Scientist: The target is a BrnT family toxin from an Acidobacteriota bacterium: MFRWDESKREKVIAEHGVDFAGIEDVFDDPFGVYYDDFNHSGEEMRYAVIGKTARYGLVILIFSAQGEEIRFITARRAEKWMVKKYERQRKRY

The starting nanobody, numbered sequentially along its chain, is: QVQLVETGGGLVQAGGSLRLSCAASGNLLLILYMGWFRQAPGKQRELVAAISITGKTNYADSVKGRFTISRDNTKGSVYLQMNSLKPEDTAVYYCAARAISRSSSPELYWGRGTQVTVSS

Folding the sequences together gives this model.
């Protein structure tokens, strides 16, 4: 189940041009590249995925997970170095 | 620890069918996708089929229409029905899962592999 804060969704659209509702398919990419985002030592672990979406091409999504719930934290289109990282990982398969 | 166990490989004549199974077990928080990769001798490991947490499927072009991936969420299992097998499908087939565990970042986990051999 995917969830997000609607006010944060609006901020991310305004700041990054990416709508959370348009990127759930990032998790359908079997070649997605994942990281811990442990920069916040808060109450829950954050993760990052760099993966393809139909609407925006390659994006980075920061999310958290608890049980079967995935909470979107922020997202943006992938930067050049992220694209290179994705392509290198993809070539291994 | 996350473990993936494959079953169902073997020898089959061209045109035949096999069904591969993979069960995930261990200390998991969430499975983001499961799927199958294969590697023939001297070749790079390649994606065959994957099914995501949303139930969306992805297939290699070479197997579309012949292979079907499915998932049993209650058992944490994934299946690959392989029909109309060709000698070119001969490979070791590996189950793979992208999963979040308590210990670290989402890991890509691999099974030990099962041999599929298609004779003409």
């Amino acid at each position: 189940m995917f969830r997000w804060d609607e006010s944060k969704r609006e901020k991310v659209i305004a700041e990054h041009g990416v709508d959370f509702a348009g990127i759930e398919d990032v998790f359908d990419d079997p070649f997605g590249v994942y990281y811990d985002d442990f920069n916040h030592s808060g109450e829950e672990m954050r993760y990052a995925v760099i993966g393809k979406t139909a609407r925006y091409g390659l994006v980075i999504l920061i999310f958290s997970a608890q049980g079967e719930e995935i909470r979107f934290i922020t997202a943006r289109r992938a930067e050049k170095w992220m694209v290179k990282k994705y392509e290198r990982q993809r070539k291994r398969y | 620890q996350v473990q993936l166990v494959e079953t169902g490989g073997g020898l089959v004549q061209a045109g035949g069918s096999l069904r591969l199974s993979c069960a995930a077990s261990g200390n998991l928080l969430l499975i983001l996708y499961m799927g199958w990769f294969r590697q023939a001798p001297g070749k790079q490991r390649e994606l065959v089929a994957a099914i995501s947490i949303t139930g969306k499927t992805n297939y290699a072009d070479s197997v579309k229409g012949r292979f079907t991936i499915s998932r049993d969420n209650t058992k944490g299992s994934v299946y690959l029905q392989m029909n109309s097998l060709k000698p070119e499908d001969t490979a070791v087939y590996y189950c793979a899962a992208r999963a979040i565990s308590r210990s670290s970042s989402p890991e890509l986990y691999w099974g030990r592999g099962t041999q599929v051999t298609v004779s003409s």

Colleague: All structures and effects of sequence changes here are computed predictions, not measurements.

Scientist: The first mutant is Ile53→Asp/Thr54→Ser/Pro106→Asp. What do those binder residues touch?

Colleague: In CDR2, Ile53 grazes the target's Phe2, Phe27 and Ile70, while Thr54 rests on Phe2 and hydrogen-bonds to Asp28. Pro106, in CDR3, lies against the target's Tyr34 and Tyr47. The mutant is predicted to bind far worse, with no reliable placement. Burying carboxylates against hydrophobic surfaces may be costly, though the three changes can't be separated.

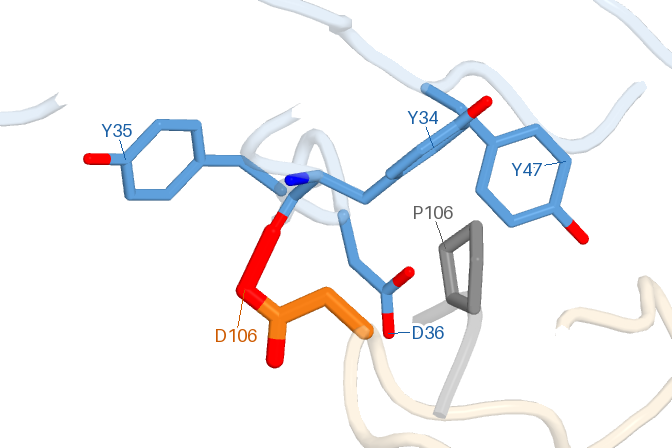
Pro106→Asp beside target Tyr34, Tyr35, Asp36 and Tyr47, with the old side chain gray, the new one orange and the target blue. The close-ups each come from a single predicted structure, whose polar contacts are dashed; a bond that most other predictions lack is treated as absent in the text.

Scientist: What about Leu32→Met/Tyr33→His/Ser104→Asp?

Colleague: In CDR1, Leu32 meets the target's Phe27 and Tyr34, and Tyr33 covers its Pro30 and hydrogen-bonds to that backbone. Ser104, in CDR3, skims target Asp36 and Tyr47. Predicted binding is greatly reduced. Met32 and His33 keep their predecessors' contacts and Asp104 stays marginal, so the contacts don't explain the loss.

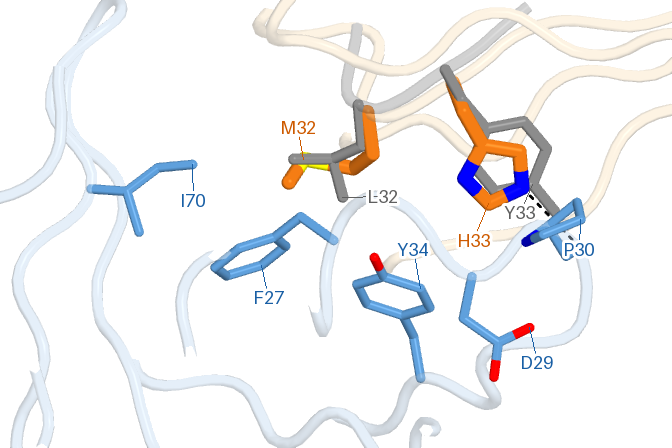
Tyr33→His and Leu32→Met with target Phe27, Asp29, Pro30, Tyr34 and Ile70.

Scientist: And Ser105→Thr alone?

Colleague: This CDR3 serine sits against the target's Asp36 and hydrogen-bonds to it through its own backbone. The change is predicted to be neutral. Threonine keeps that bond and adds another to Asp36, without evident benefit. The starting design remains the parent.

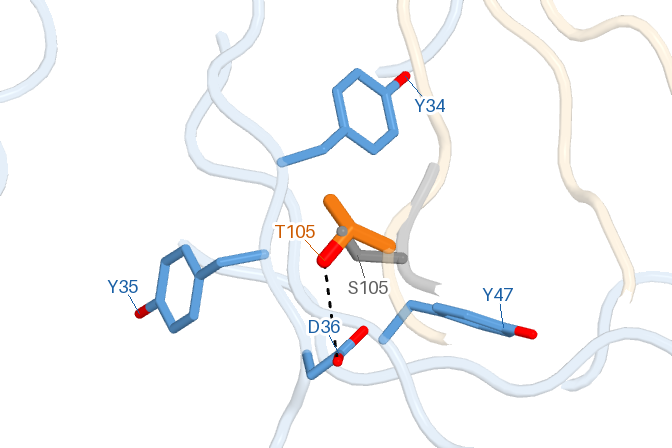
Ser105→Thr near target Tyr34, Tyr35, Asp36 and Tyr47.

Scientist: What does reversing a charge with Arg98→Glu do?

Colleague: Arg98, in CDR3, leans on the target's Tyr34 and hydrogen-bonds to its Gly32 backbone. The modelled interface deteriorates. Glutamate still reaches Tyr34 but loses the bond. A negative charge probably sits poorly beside an aromatic ring and a backbone carbonyl.

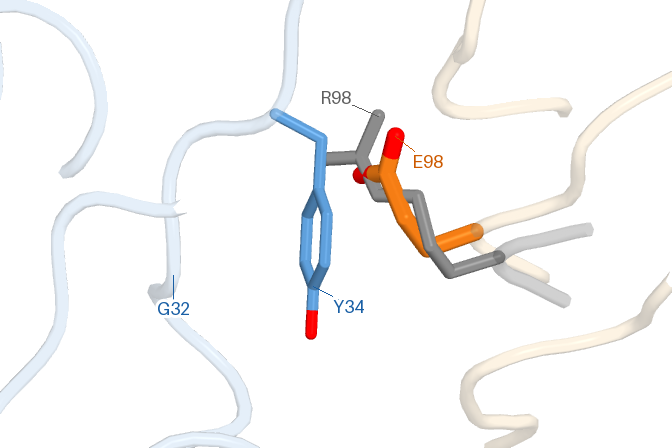
Arg98→Glu with target Gly32 and Tyr34.

Scientist: How does Leu32→Thr fare?

Colleague: It replaces the leucine lying against the target's Phe27 and Tyr34, and is predicted to be very harmful. No dependable complex emerges. Threonine is shorter and more polar, so it likely fails to fill the space by those rings.

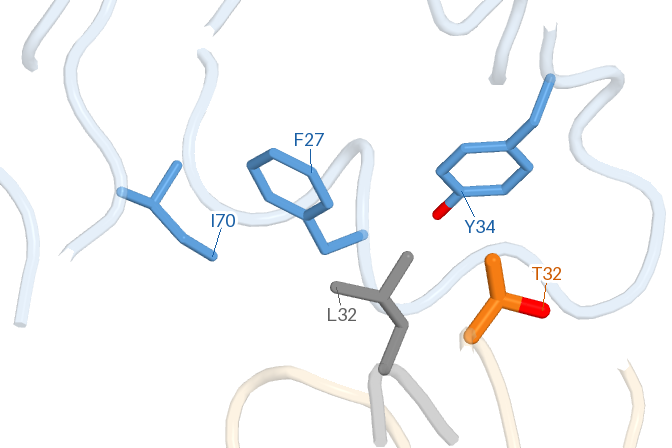
Leu32→Thr with target Phe27, Tyr34 and Ile70.

Scientist: Then Leu32→Val/Ser104→Asp/Ser105→Arg?

Colleague: That alters the same leucine and both serines near the target's Asp36. The mutant is predicted to bind much worse, and its position is uncertain. Valine shares threonine's short, branched shape, which suggests that hydrophobicity alone isn't enough at 32, but the other changes could contribute.

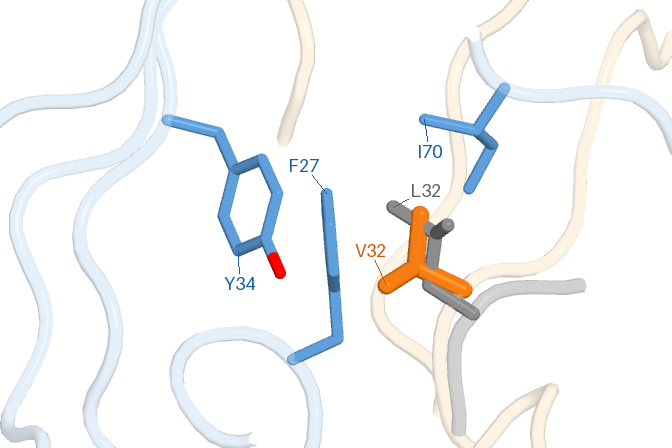
Leu32→Val with target Phe27, Tyr34 and Ile70.

Scientist: What happens with Pro106→Val?

Colleague: The proline contacts the target's Tyr34 and Tyr47. Predicted binding is greatly improved, and this becomes the parent. Val106 keeps both tyrosines, adds Tyr35 and makes a backbone hydrogen bond to Asp36. Unlike proline, valine has a backbone NH to donate, which plausibly helps while its side chain stays compact and nonpolar. Nearby, binder Ser104 now touches Met45 and bonds through its backbone to Tyr47, and binder Leu108 reaches Tyr93.

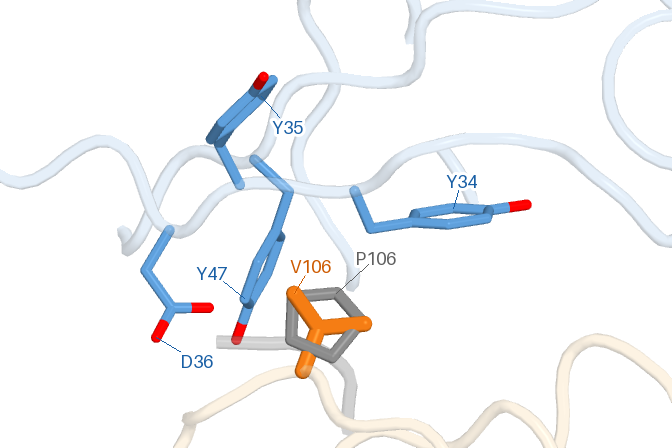
Pro106→Val with target Tyr34, Tyr35, Asp36 and Tyr47.

Scientist: On that parent, what about Leu30→Tyr/Tyr33→Thr/Leu108→Ile?

Colleague: Leu30, in CDR1, touches the target's Glu68 and Ile70, Tyr33 holds its Pro30, and Leu108, in CDR3, meets its Tyr93. The combination is predicted to be strongly deleterious. Tyr30 adds a hydrogen bond to the Glu68 backbone, but Thr33 loses Pro30 and Ile108 only brushes Tyr93. Those losses may outweigh the new bond.

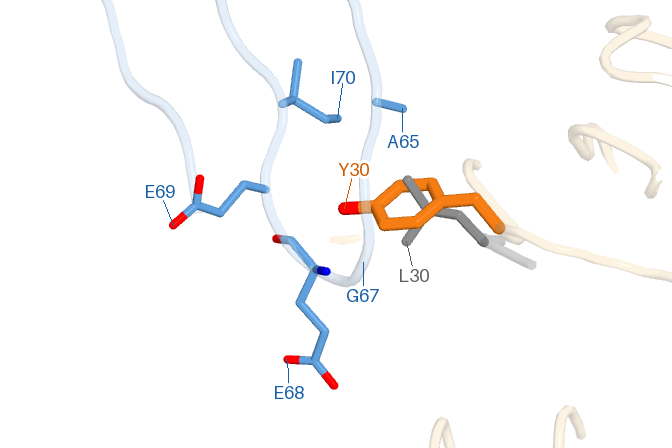
Leu30→Tyr with target Ala65, Gly67, Glu68, Glu69 and Ile70.

Scientist: And Tyr33→Arg/Ser104→Val/Ser105→Leu?

Colleague: Tyr33 is on the target's Pro30, Ser104 engages its Met45 and Tyr47, and Ser105 now just grazes its Asp36. The modelled interface deteriorates sharply. Yet Arg33 and Val104 preserve those contacts, and Leu105 settles against Asp36. Arginine may cover proline less well than a ring does, but the contacts show no clear cause.

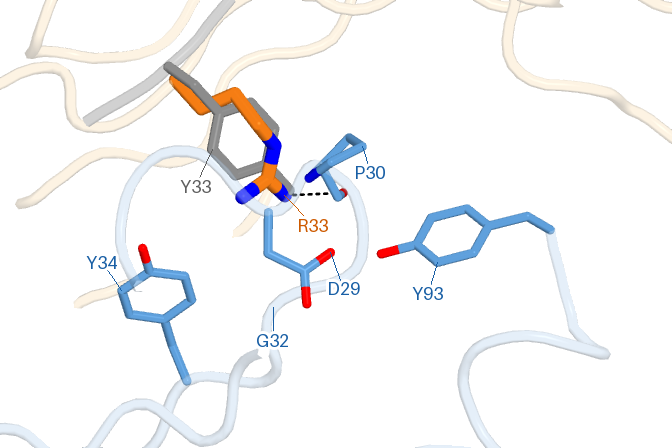
Tyr33→Arg with target Asp29, Pro30, Gly32, Tyr34 and Tyr93.

Scientist: What does Ser105→Thr do alongside Val106?

Colleague: Here the serine has only that slight contact with the target's Asp36. Predicted binding is essentially unchanged, so serine stays. Threonine merely skims Asp36 and Tyr47, probably too lightly to matter.

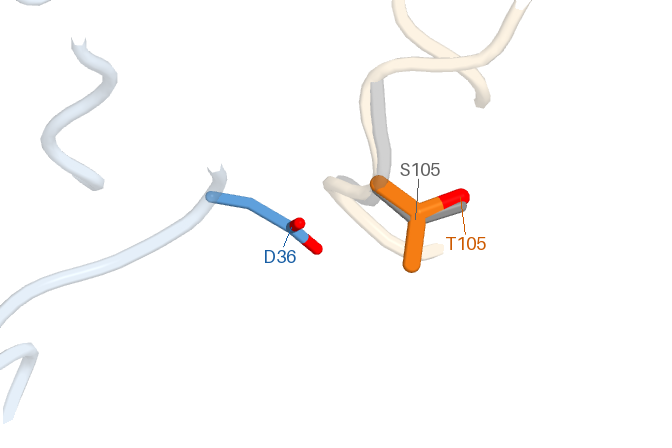
Ser105→Thr beside target Asp36.

Scientist: How about Tyr33→Lys/Ile53→Trp/Ile100→Asn?

Colleague: Besides Tyr33 on the target's Pro30, this involves Ile53, now against its Met1, and Ile100, in CDR3, against its Tyr47. Predicted binding is severely reduced, leaving no trustworthy arrangement. Two nonpolar contacts are handed to polar side chains and tryptophan may crowd its site, so any of the three could be responsible.

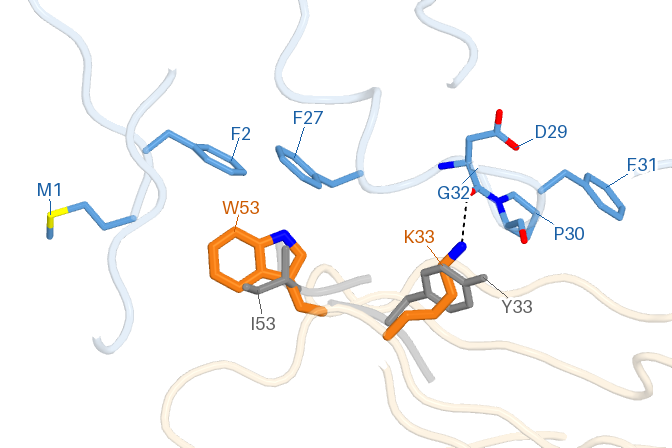
Tyr33→Lys and Ile53→Trp with target Met1, Phe2, Phe27, Asp29, Pro30, Phe31 and Gly32.

Scientist: What of Tyr33→Trp/Ser101→Thr/Ser104→Asp?

Colleague: Tyr33 and Ser104 have the partners just described, and Ser101, in CDR3, has no persistent contact. This mutant is predicted to bind better and becomes the parent. Trp33 stays on the target's Pro30 without the hydrogen bond, Asp104 keeps Met45 but loses the Tyr47 bond, and Thr101 remains free. Binder Leu29 gains contact with Gly67, and Val106 with Asp36. A broader ring over the proline may help, though no change is isolated.

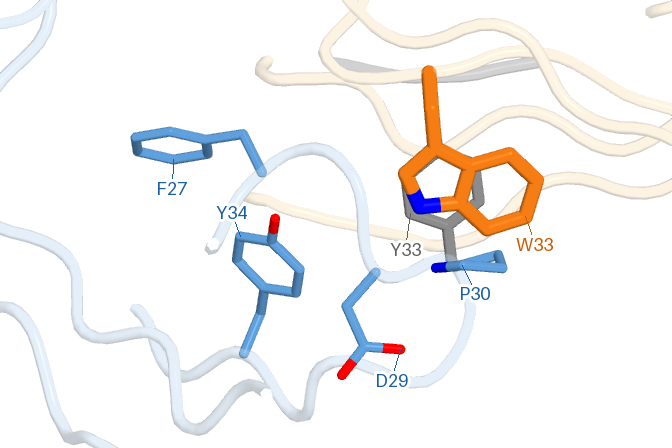
Tyr33→Trp with target Phe27, Asp29, Pro30 and Tyr34.

Scientist: Does Thr57→Glu matter?

Colleague: Thr57, in CDR2, has no lasting contact with the target. The change is predicted to be harmless but no help, and isn't kept. Glutamate finds no partner either, presumably leaving its charge in solvent.

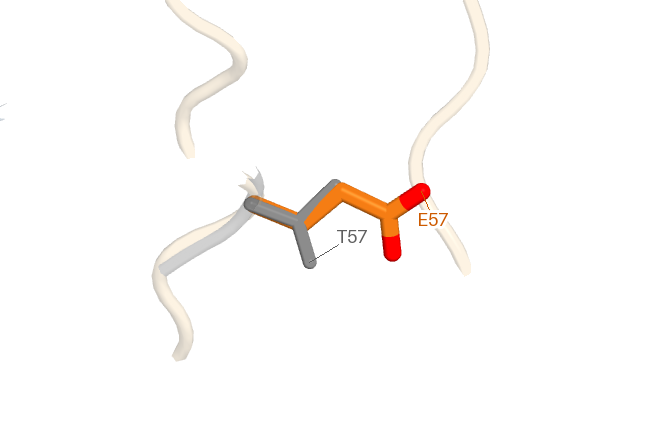
Thr57→Glu, with no target residue close enough to draw.

Scientist: And Asp104→Leu/Val106→Arg/Leu108→Val?

Colleague: Asp104 touches the target's Met45, Val106 its Tyr34, Asp36 and Tyr47, and Leu108 its Tyr93. The mutant is predicted to bind far worse and can't be placed with confidence. Arginine may be too long and charged for valine's niche. Aspartate there also came with a large loss, but both had accompanying changes.

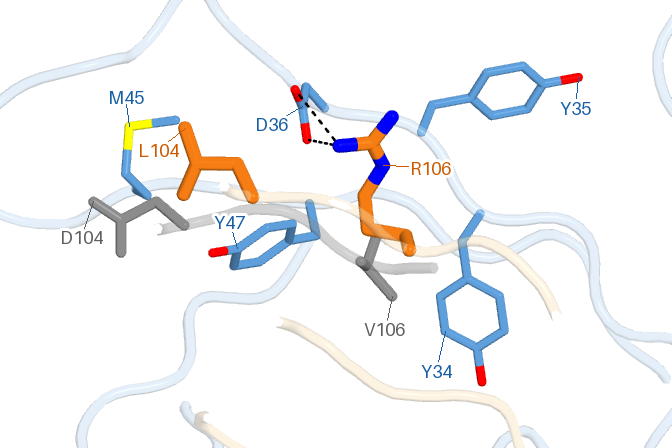
Val106→Arg and Asp104→Leu with target Tyr34, Tyr35, Asp36, Met45 and Tyr47.

Scientist: What about Leu29→Tyr/Leu30→Phe/Leu108→Glu?

Colleague: These leucines meet the target at Gly67, at Glu68 and Ile70, and at Tyr93, respectively. Together the changes are predicted to be very harmful. Tyr29 hardly reaches Gly67, Phe30 spreads onto Ala65 and Gly67, and Glu108 trades packing for a hydrogen bond to Tyr93. Binder Val106 also loses its packing against Asp36. Bulkier rings might shift the binder, but the cause is unresolved.

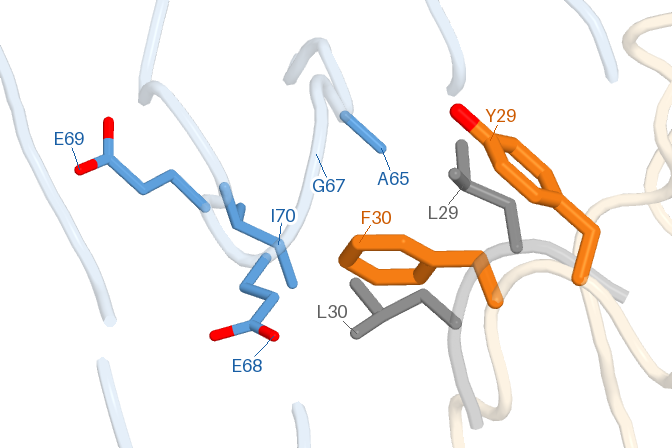
Leu30→Phe and Leu29→Tyr with target Ala65, Gly67, Glu68, Glu69 and Ile70.

Scientist: And Leu28→Ile/Lys56→Tyr/Arg98→Met?

Colleague: Leu28, in CDR1, has no stable contact, and Lys56, in CDR2, lies along the target's Asp28. Arg98 touches its Tyr34, by now without the Gly32 bond. The modelled interface improves, and all three are kept. Ile28 stays free, Tyr56 rests on Asp28 and Met98 on Tyr34. Binder Gln44 gains a bond to the Arg92 backbone, Asn58 reaches Pro30 and Val106 reaches Tyr35, while Phe37 and Leu108 let go of Phe31 and Tyr93. Uncharged methionine may suit Tyr34 where glutamate didn't, but the gain belongs to the group.

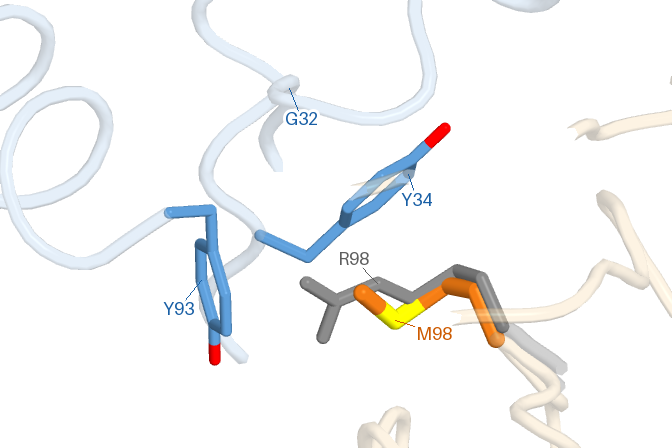
Arg98→Met with target Gly32, Tyr34 and Tyr93.

Scientist: Which design is best overall?

Colleague: That last mutant, which is predicted to bind far better than the start, with a confidently modelled interface. It carries Leu28→Ile/Tyr33→Trp/Lys56→Tyr/Arg98→Met/Ser101→Thr/Ser104→Asp/Pro106→Val.

Its sequence is: QVQLVETGGGLVQAGGSLRLSCAASGNILLILWMGWFRQAPGKQRELVAAISITGYTNYADSVKGRFTISRDNTKGSVYLQMNSLKPEDTAVYYCAAMAITRSDSVELYWGRGTQVTVSS

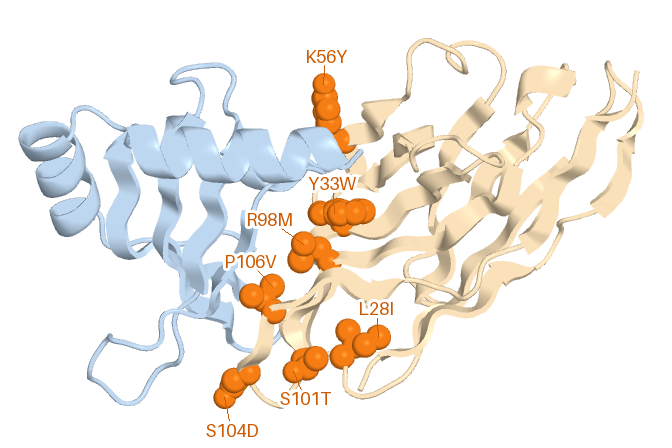
The final complex, with the target pale blue, the binder pale orange and side chains that differ from the start as orange spheres.

Scientist: So what does this target want from a binder?

Colleague: The predictions favor nonpolar cover for its exposed aromatic residues. The clearest case is binder position 106, where a compact valine meets the target's Tyr34, Tyr35 and Tyr47 while its backbone bonds to Asp36. They also favor leucine at 32 against Phe27 and Tyr34 and, less certainly, a large aromatic at 33 over Pro30 and an uncharged side chain at 98.

Around that core, the best design uses Ser52, Thr54, Tyr56 and Asn58 to surround the target's Asp28, Leu30 to cover Ile70, and Ile100 to cover Tyr47. Framework Phe37 and Trp110 meet the target's Tyr93, and Gln44 bonds to the backbone of Lys91 and Arg92.

The predictions disfavor threonine at 32 and glutamate at 98. From combined changes only, they also argue against charge at 106, small or positively charged residues at 33, and aromatics at 30. Extra contacts or hydrogen bonds alone don't ensure better predicted binding.